# Designing a nanobody against a bacterial helical backbone metal receptor

The site on this bacterial helical backbone metal receptor is made mostly of loops, where aromatic rings, prolines and aliphatic side chains lie beside charged groups and exposed backbone. The chemical problem is to cover the nonpolar surfaces closely without crowding them or stranding a polar group away from water. The binder is a nanobody (VHH) of 112 residues. Every structure and outcome here comes from a computational model, so the effects are plausible predictions that no experiment has checked.

Target sequence: KENLITPNPKLRACYLIWKDPYMTVGADTFIHDMLSHCGFENVFGNQLRYPVITVDDIRKANPSHLFLSSEPYPFSEKHIEALQKEFPITNIQFV

Starting nanobody sequence: EVQLVESGGGLVQAGGSLRLSCVASGITISTLYMAWYRQPPGNERDWVATIVGEYTKYADSVKGRFTVSRDNAKNTLYLQMNSLEPEDTATYYCWDFDLRIWGQGTLVTVSS

The two are predicted to dock like this:
Amino acid sequence: KENLITPNPKLRACYLIWKDPYMTVGADTFIHDMLSHCGFENVFGNQLRYPVITVDDIRKANPSHLFLSSEPYPFSEKHIEALQKEFPITNIQFV
Amino acid sequence: EVQLVESGGGLVQAGGSLRLSCVASGITISTLYMAWYRQPPGNERDWVATIVGEYTKYADSVKGRFTVSRDNAKNTLYLQMNSLEPEDTATYYCWDFDLRIWGQGTLVTVSS
């Protein structure tokens, strides 16, 4: 058992760069590569560029982590509070 | 070599207008997610405006006076600055969120 290498499942993340509308990052972006380097799976990594997404899209993708950019879009504590209501068990933090 | 080059800065009287350009060269990827920043003399670099695809957002201090736009075919970002105030005096920089590079900057001086 000690000799069995158990793969560590990647934590699944959604990275938001914009609100009204919500926008995220696709596979061909710097942020996607950064998430992968940090050990996260981008739940929208099957898309390209900067797709517009909804709360329902995020719910269906079911990330364990929701990262909010601090710049240039000024996400704030109120945005965390609103998103935490929609995603009660999701880890939501600024990056 | 990938570069961003800002231009269009200069000396202008308060109330005047300038249009800045930021041209990306040597690129292999579309510049869809870009921003303008400015650094007033002796101060930190401040965010001015961002564009992602067709969506734009502005700092409160410039909203209604500045307009960001882009020519997708040329990978060129523009900043139209109207109703300029002395407080707008700064070196203006463009930033690309995919390329993660700054340009050299273009100086805008607004005199009263």

Numbering runs sequentially along each chain and follows no antibody scheme. At the start, the nanobody's CDR2 residues T50, V52, Y55 and K57 gather around target W18, while its Y33, W47, T50 and F97 touch target P72. In CDR3, D98 makes polar contacts and R100 rests on target F30. Each design replaces residues in the reference, meaning the best nanobody so far, and is compared with it.

Design 1. With T56I/R100K, predicted binding is weaker, and the starting sequence remains the reference. T56 in CDR2 only grazes target W18, while R100 lies against target F30. Lysine keeps the charge but lacks arginine's flat guanidinium group, which stacks well on aromatic rings. That could matter, but the variant has no reliable pose, and the two replacements cannot be separated.

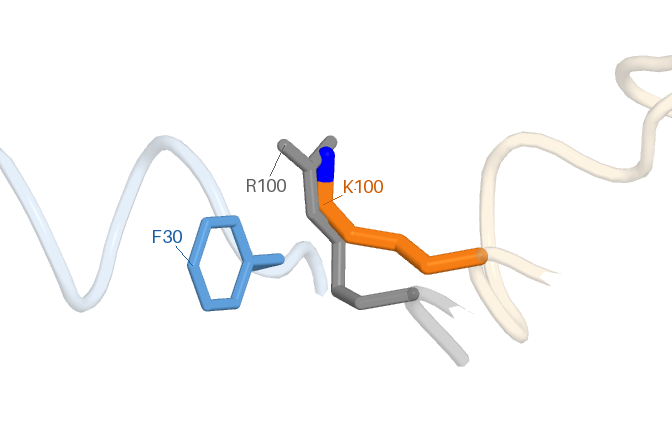
R100K is shown near target F30, with the old side chain in gray, the new one in orange and the target residue in blue. Here and below, any dashes link polar atoms that lie close in one sampled model; the text counts only contacts that most of the models share.

Design 2. T56I/D98W is far inferior by the score and is dropped. The nanobody's D98 forms a salt bridge with target R49 and hydrogen bonds with target Y50 and the backbone of target F30. Tryptophan removes the carboxylate and brings much more bulk to this polar spot. The model cannot place the variant with confidence, and T56I may share the responsibility.

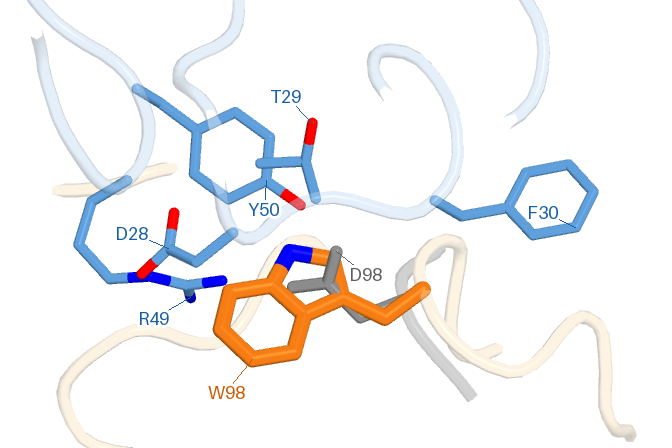
D98W, with the variant laid onto the earlier pose, is shown near target D28, T29, F30, R49 and Y50.

Design 3. I29W leaves predicted affinity about the same, and the reference stands. Neither isoleucine nor tryptophan at this CDR1 position makes steady contact with the target, so the extra nonpolar surface apparently has nothing to cover.

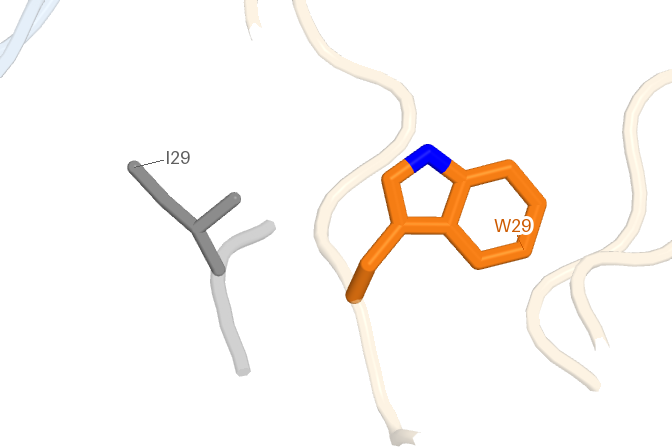
I29W is shown with the old binder laid onto the new pose and no target residue close enough to draw.

Design 4. Predicted affinity falls sharply with T50L, which is set aside. The nanobody's T50 packs against both W18 and P72 of the target. Leucine might seem a good match for two nonpolar rings, yet no dependable pose emerges. The space between them may be too tight for the longer side chain.

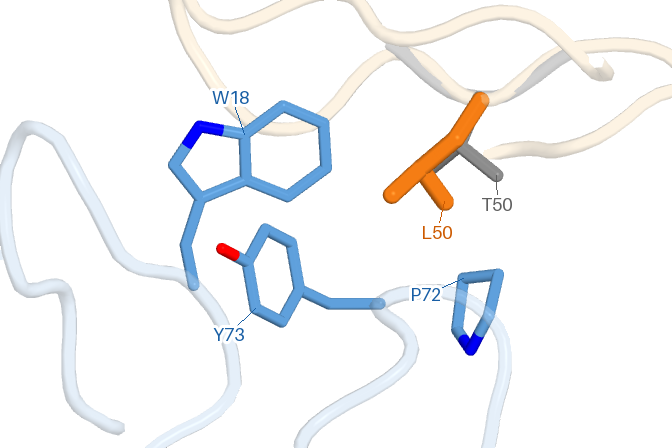
T50L, with the variant laid onto the earlier pose, is shown near target W18, P72 and Y73.

Design 5. T50I also makes predicted binding much weaker and is not kept. Isoleucine preserves threonine's branching near the backbone but trades the hydroxyl for a larger ethyl group, and again the pose is uncertain. Together with leucine, it suggests limited room beside target W18 and P72.

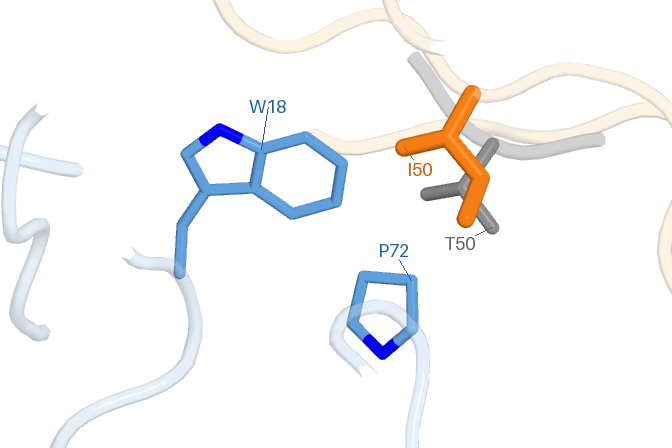
T50I is shown beside target W18 and P72.

Design 6. With G53Y, predicted binding is stronger, and this design becomes the reference. The CDR2 glycine has no steady contact, whereas tyrosine packs against target M23 and Y50 and hydrogen bonds to the backbone of that same Y50. Elsewhere, nanobody Y33 gains a hydrogen bond to the backbone of target I17 and contact with W18, and nanobody F97 reaches target I31. D98 loses its salt bridge to target R49 and its hydrogen bond to target Y50. The added packing and backbone bonds appear to outweigh those losses.

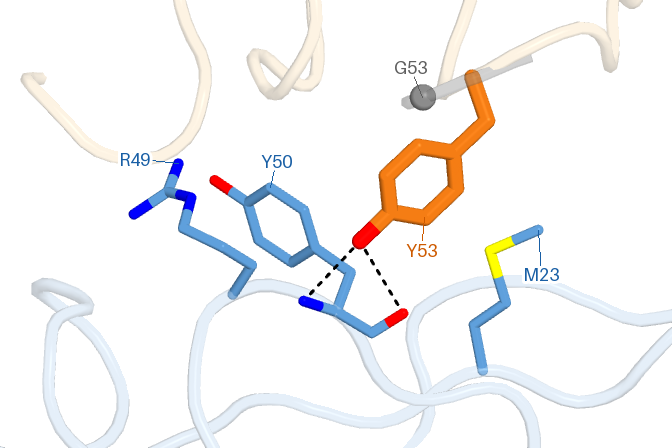
G53Y is shown with target M23, R49 and Y50.

Design 7. F97Y is about level with the reference by the score and is not adopted. In CDR3, F97 touches target I17, I31 and P72, but tyrosine retains only P72. Nanobody D98 recovers its bonds to target R49 and Y50, while nanobody T31 loses target R49 and Y33 loses its bond to the target I17 backbone. The gains and losses seem to cancel.

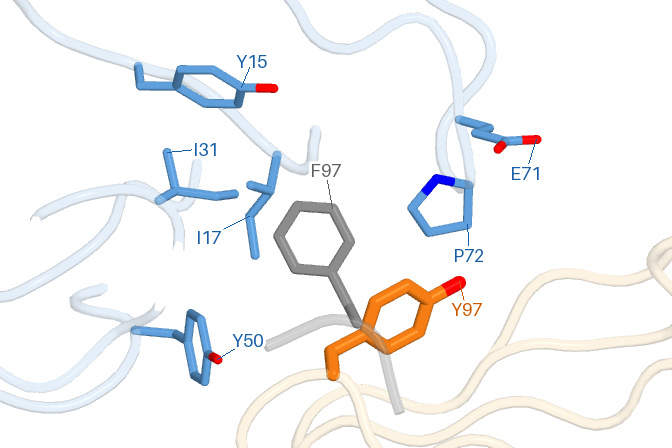
F97Y is shown among target Y15, I17, I31, Y50, E71 and P72.

Design 8. Predicted affinity holds roughly steady with D98S, so the reference is unchanged. The aspartate packs against target T29 and F30 and bonds to the F30 backbone; serine instead bonds to target Y50. Nanobody W47 gains contact with target P72, while T31 and Y33 lose the same contacts as in design 7. A small, neutral polar group seems sufficient at position 98.

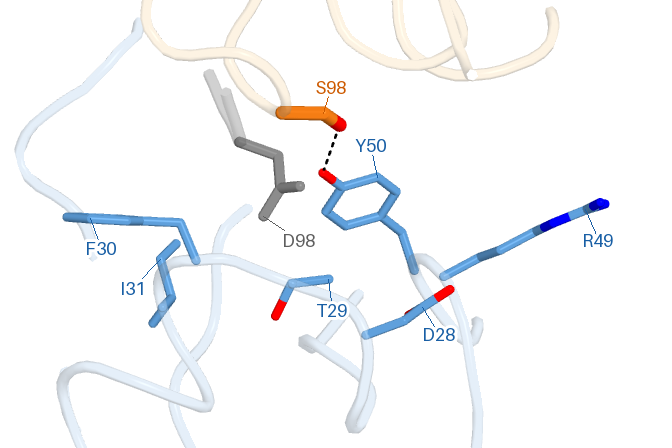
D98S is shown near target D28, T29, F30, I31, R49 and Y50.

Design 9. Y33S brings a large fall in predicted affinity and is discarded. This CDR1 tyrosine spans target I17, W18, Y50 and P72 and hydrogen bonds to the I17 backbone. Serine keeps a hydroxyl but has neither the ring nor the reach, and the variant lacks a trustworthy pose. The replacement probably hollows out the middle of the interface.

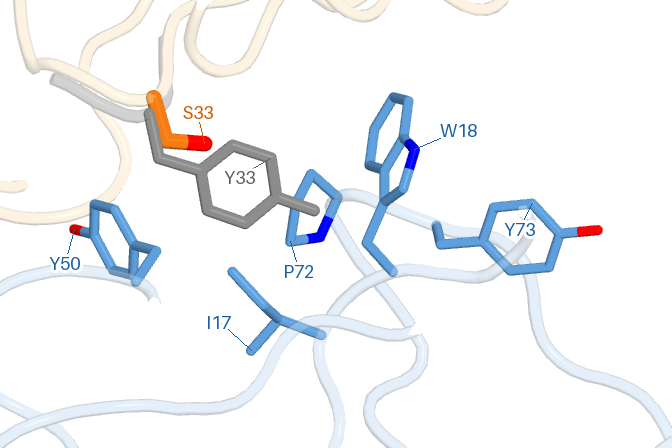
Y33S is shown with target I17, W18, Y50, P72 and Y73.

Design 10. For D98F, predicted binding is far weaker, and the reference stays. Phenylalanine cannot reproduce the aspartate's hydrogen bond to the target F30 backbone, and no convincing pose is found. Since serine is tolerated and the tryptophan-bearing design also fares very poorly, bulk or loss of polarity is a likelier cause than loss of charge.

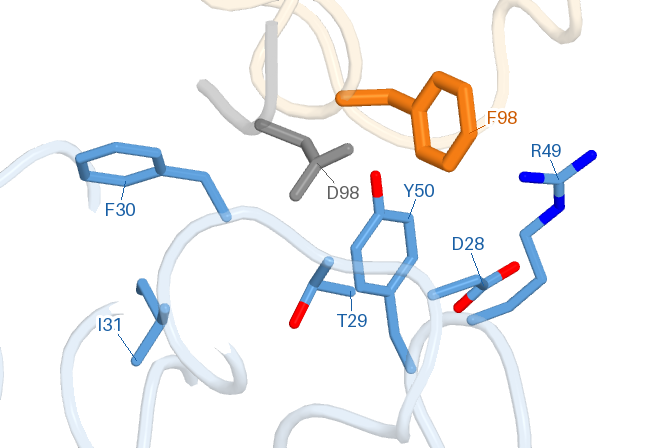
D98F is shown near target D28, T29, F30, I31, R49 and Y50.

Design 11. L32G/F97Y makes little difference by the score and is not carried forward. L32 in CDR1 only brushes target R49 and Y50, and glycine keeps a faint contact with R49. Tyrosine at 97 again touches only target P72. Nanobody W47 gains P72, and D98 trades packing on target F30 for the salt bridge with R49. As F97Y alone is also neutral, the leucine seems to contribute little in this setting.

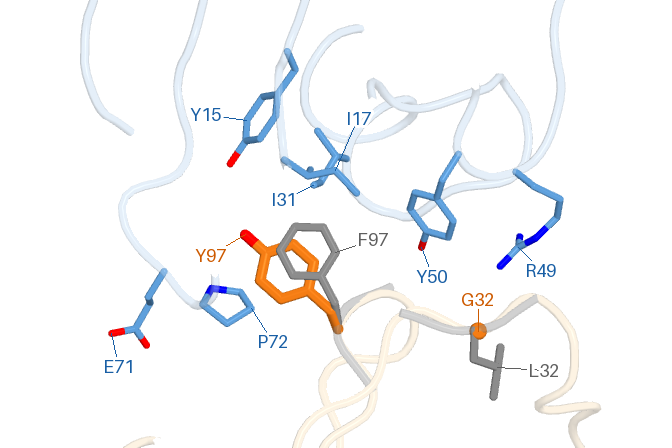
F97Y and L32G are shown with target Y15, I17, I31, R49, Y50, E71 and P72.

Design 12. Predicted affinity rises with T31S, which joins G53Y in the new reference. The CDR1 threonine packs against target R49 and bonds to it through its own backbone, whereas serine has no steady contact. Nanobody L32 now packs against R49, and D98 regains its bonds to target R49 and Y50. However, Y33 loses target W18 and the I17 backbone bond, and F97 loses target I31. These mixed shifts do not clearly explain the gain.

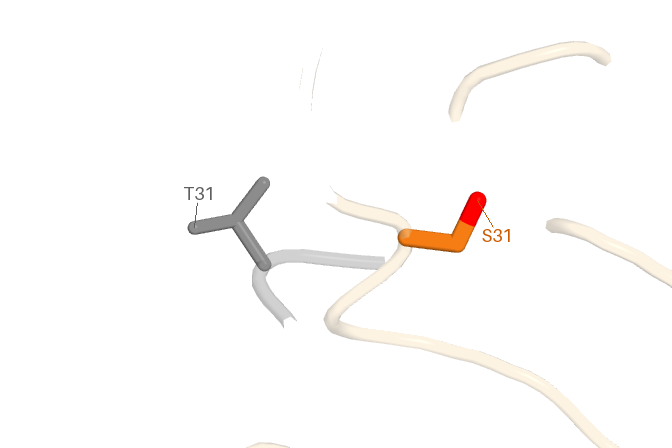
T31S is shown with the old binder laid onto the new pose and no target residue within drawing range.

Design 13. T50L/Y55W proves far inferior by the score and is abandoned. The nanobody's T50 sits against target W18 and P72, and its Y55 covers target W18, P21 and M23. With both enlarged, the model finds no secure pose. T50L is already very damaging alone, so this says little about tryptophan at 55.

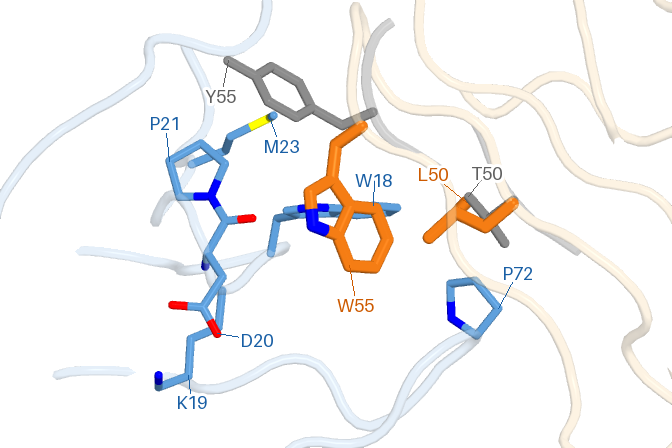
Y55W and T50L, with the variant laid onto the earlier pose, are shown near target W18, K19, D20, P21, M23 and P72.

Design 14. T50P/F97H gives stronger predicted binding, and both replacements enter the reference. Proline keeps threonine's contacts with target W18 and P72, and its compact ring may fit where leucine and isoleucine do not. Histidine at 97 touches target I31, whereas phenylalanine touched P72. Nanobody A35 and Y37 now reach P72, and Y33 regains target W18. This suggests closer seating, although neither replacement can be credited separately.

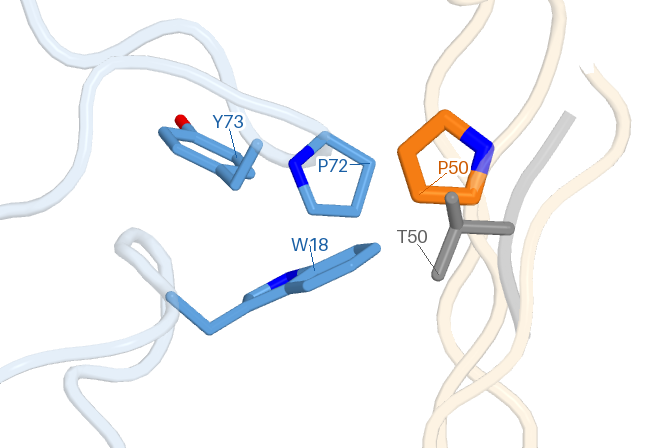
T50P is shown beside target W18, P72 and Y73.

Design 15. V52I is superior by the score and becomes the reference. Both side chains at this CDR2 position pack against target W18, M23 and Y50, so isoleucine's extra carbon probably fills the same hollow more completely. The gain comes even though nanobody D98 loses its salt bridge with target R49.

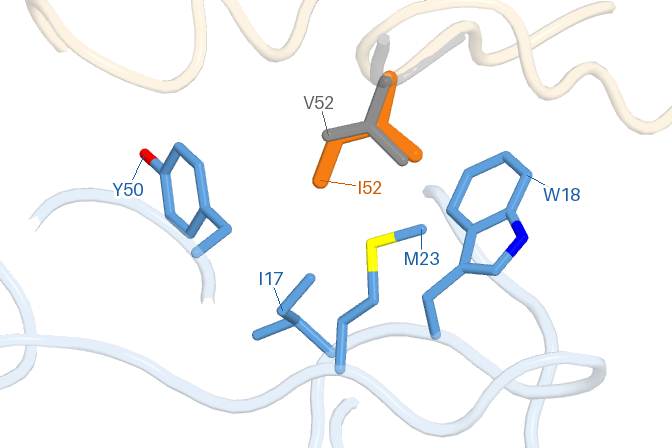
V52I is shown among target I17, W18, M23 and Y50.

Design 16. Predicted binding is weaker with Y55S, so tyrosine stays. Its ring covers target W18, P21 and M23, while serine reaches only W18. Uncovering the proline and methionine is the likely cost.

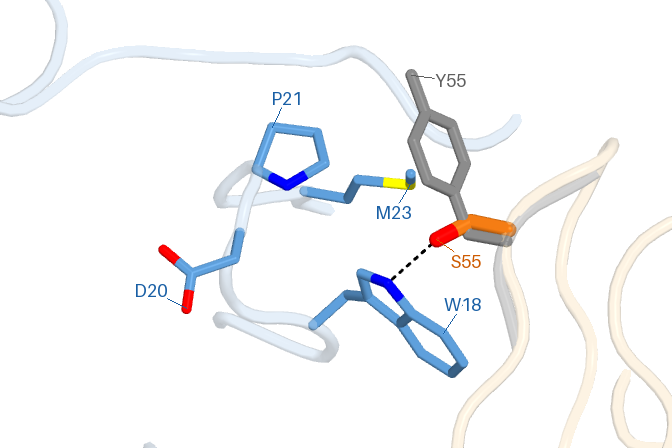
Y55S is shown with target W18, D20, P21 and M23.

Design 17. With Y55V, predicted affinity falls steeply, and the reference is retained. Valine likewise keeps target W18 and loses P21 and M23, suggesting that nonpolar character cannot substitute for the ring's reach. The contacts do not explain why it fares worse than serine.

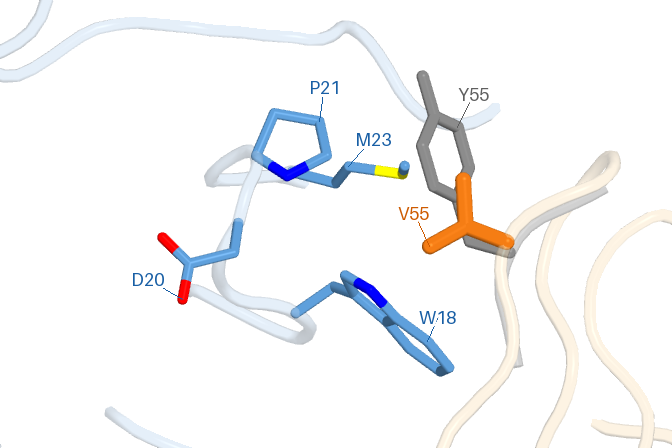
Y55V is shown with target W18, D20, P21 and M23.

The best overall is design 15, which carries T31S/T50P/V52I/G53Y/F97H. Its predicted binding is far stronger than that of the starting nanobody, and its interface is modelled with confidence.

Final nanobody sequence: EVQLVESGGGLVQAGGSLRLSCVASGITISSLYMAWYRQPPGNERDWVAPIIYEYTKYADSVKGRFTVSRDNAKNTLYLQMNSLEPEDTATYYCWDHDLRIWGQGTLVTVSS

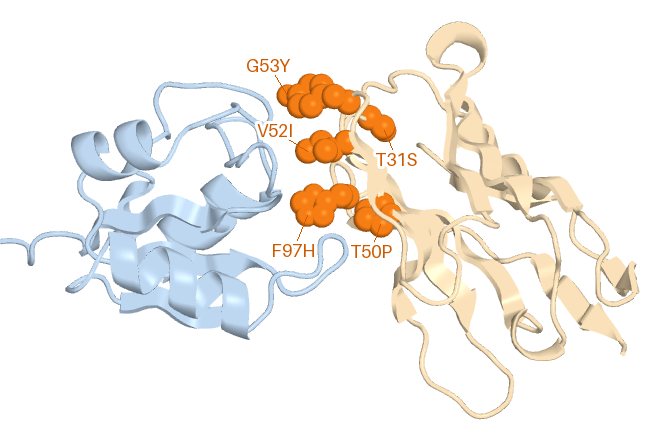
The whole final complex is shown with the target in pale blue, the binder in pale orange and the side chains that differ from the start as orange spheres.

The predictions favor close coverage of the target's W18, M23, Y50 and P72. On the nanobody, they favor a central tyrosine at 33, which in the final model bonds to the backbones of target I17 and Y73. CDR2 does best with isoleucine at 52, tyrosine at 53 for packing and a backbone hydrogen bond, and tyrosine at 55 to reach target P21 and M23. Position 50 appears to need a compact residue, either threonine or proline, the latter tested only together with histidine at 97.

Around this core, the final model has nanobody Y37 bonding to target E71, H97 and D98 bonding to target Y50, and R100 resting on target F30. The predictions favor a small polar residue at nanobody position 98, where the salt bridge seems dispensable, and prefer serine to threonine at 31 for unclear reasons. They argue against leucine or isoleucine at 50, bulky aromatics at 98, and small side chains in place of the tyrosines at 33 and 55.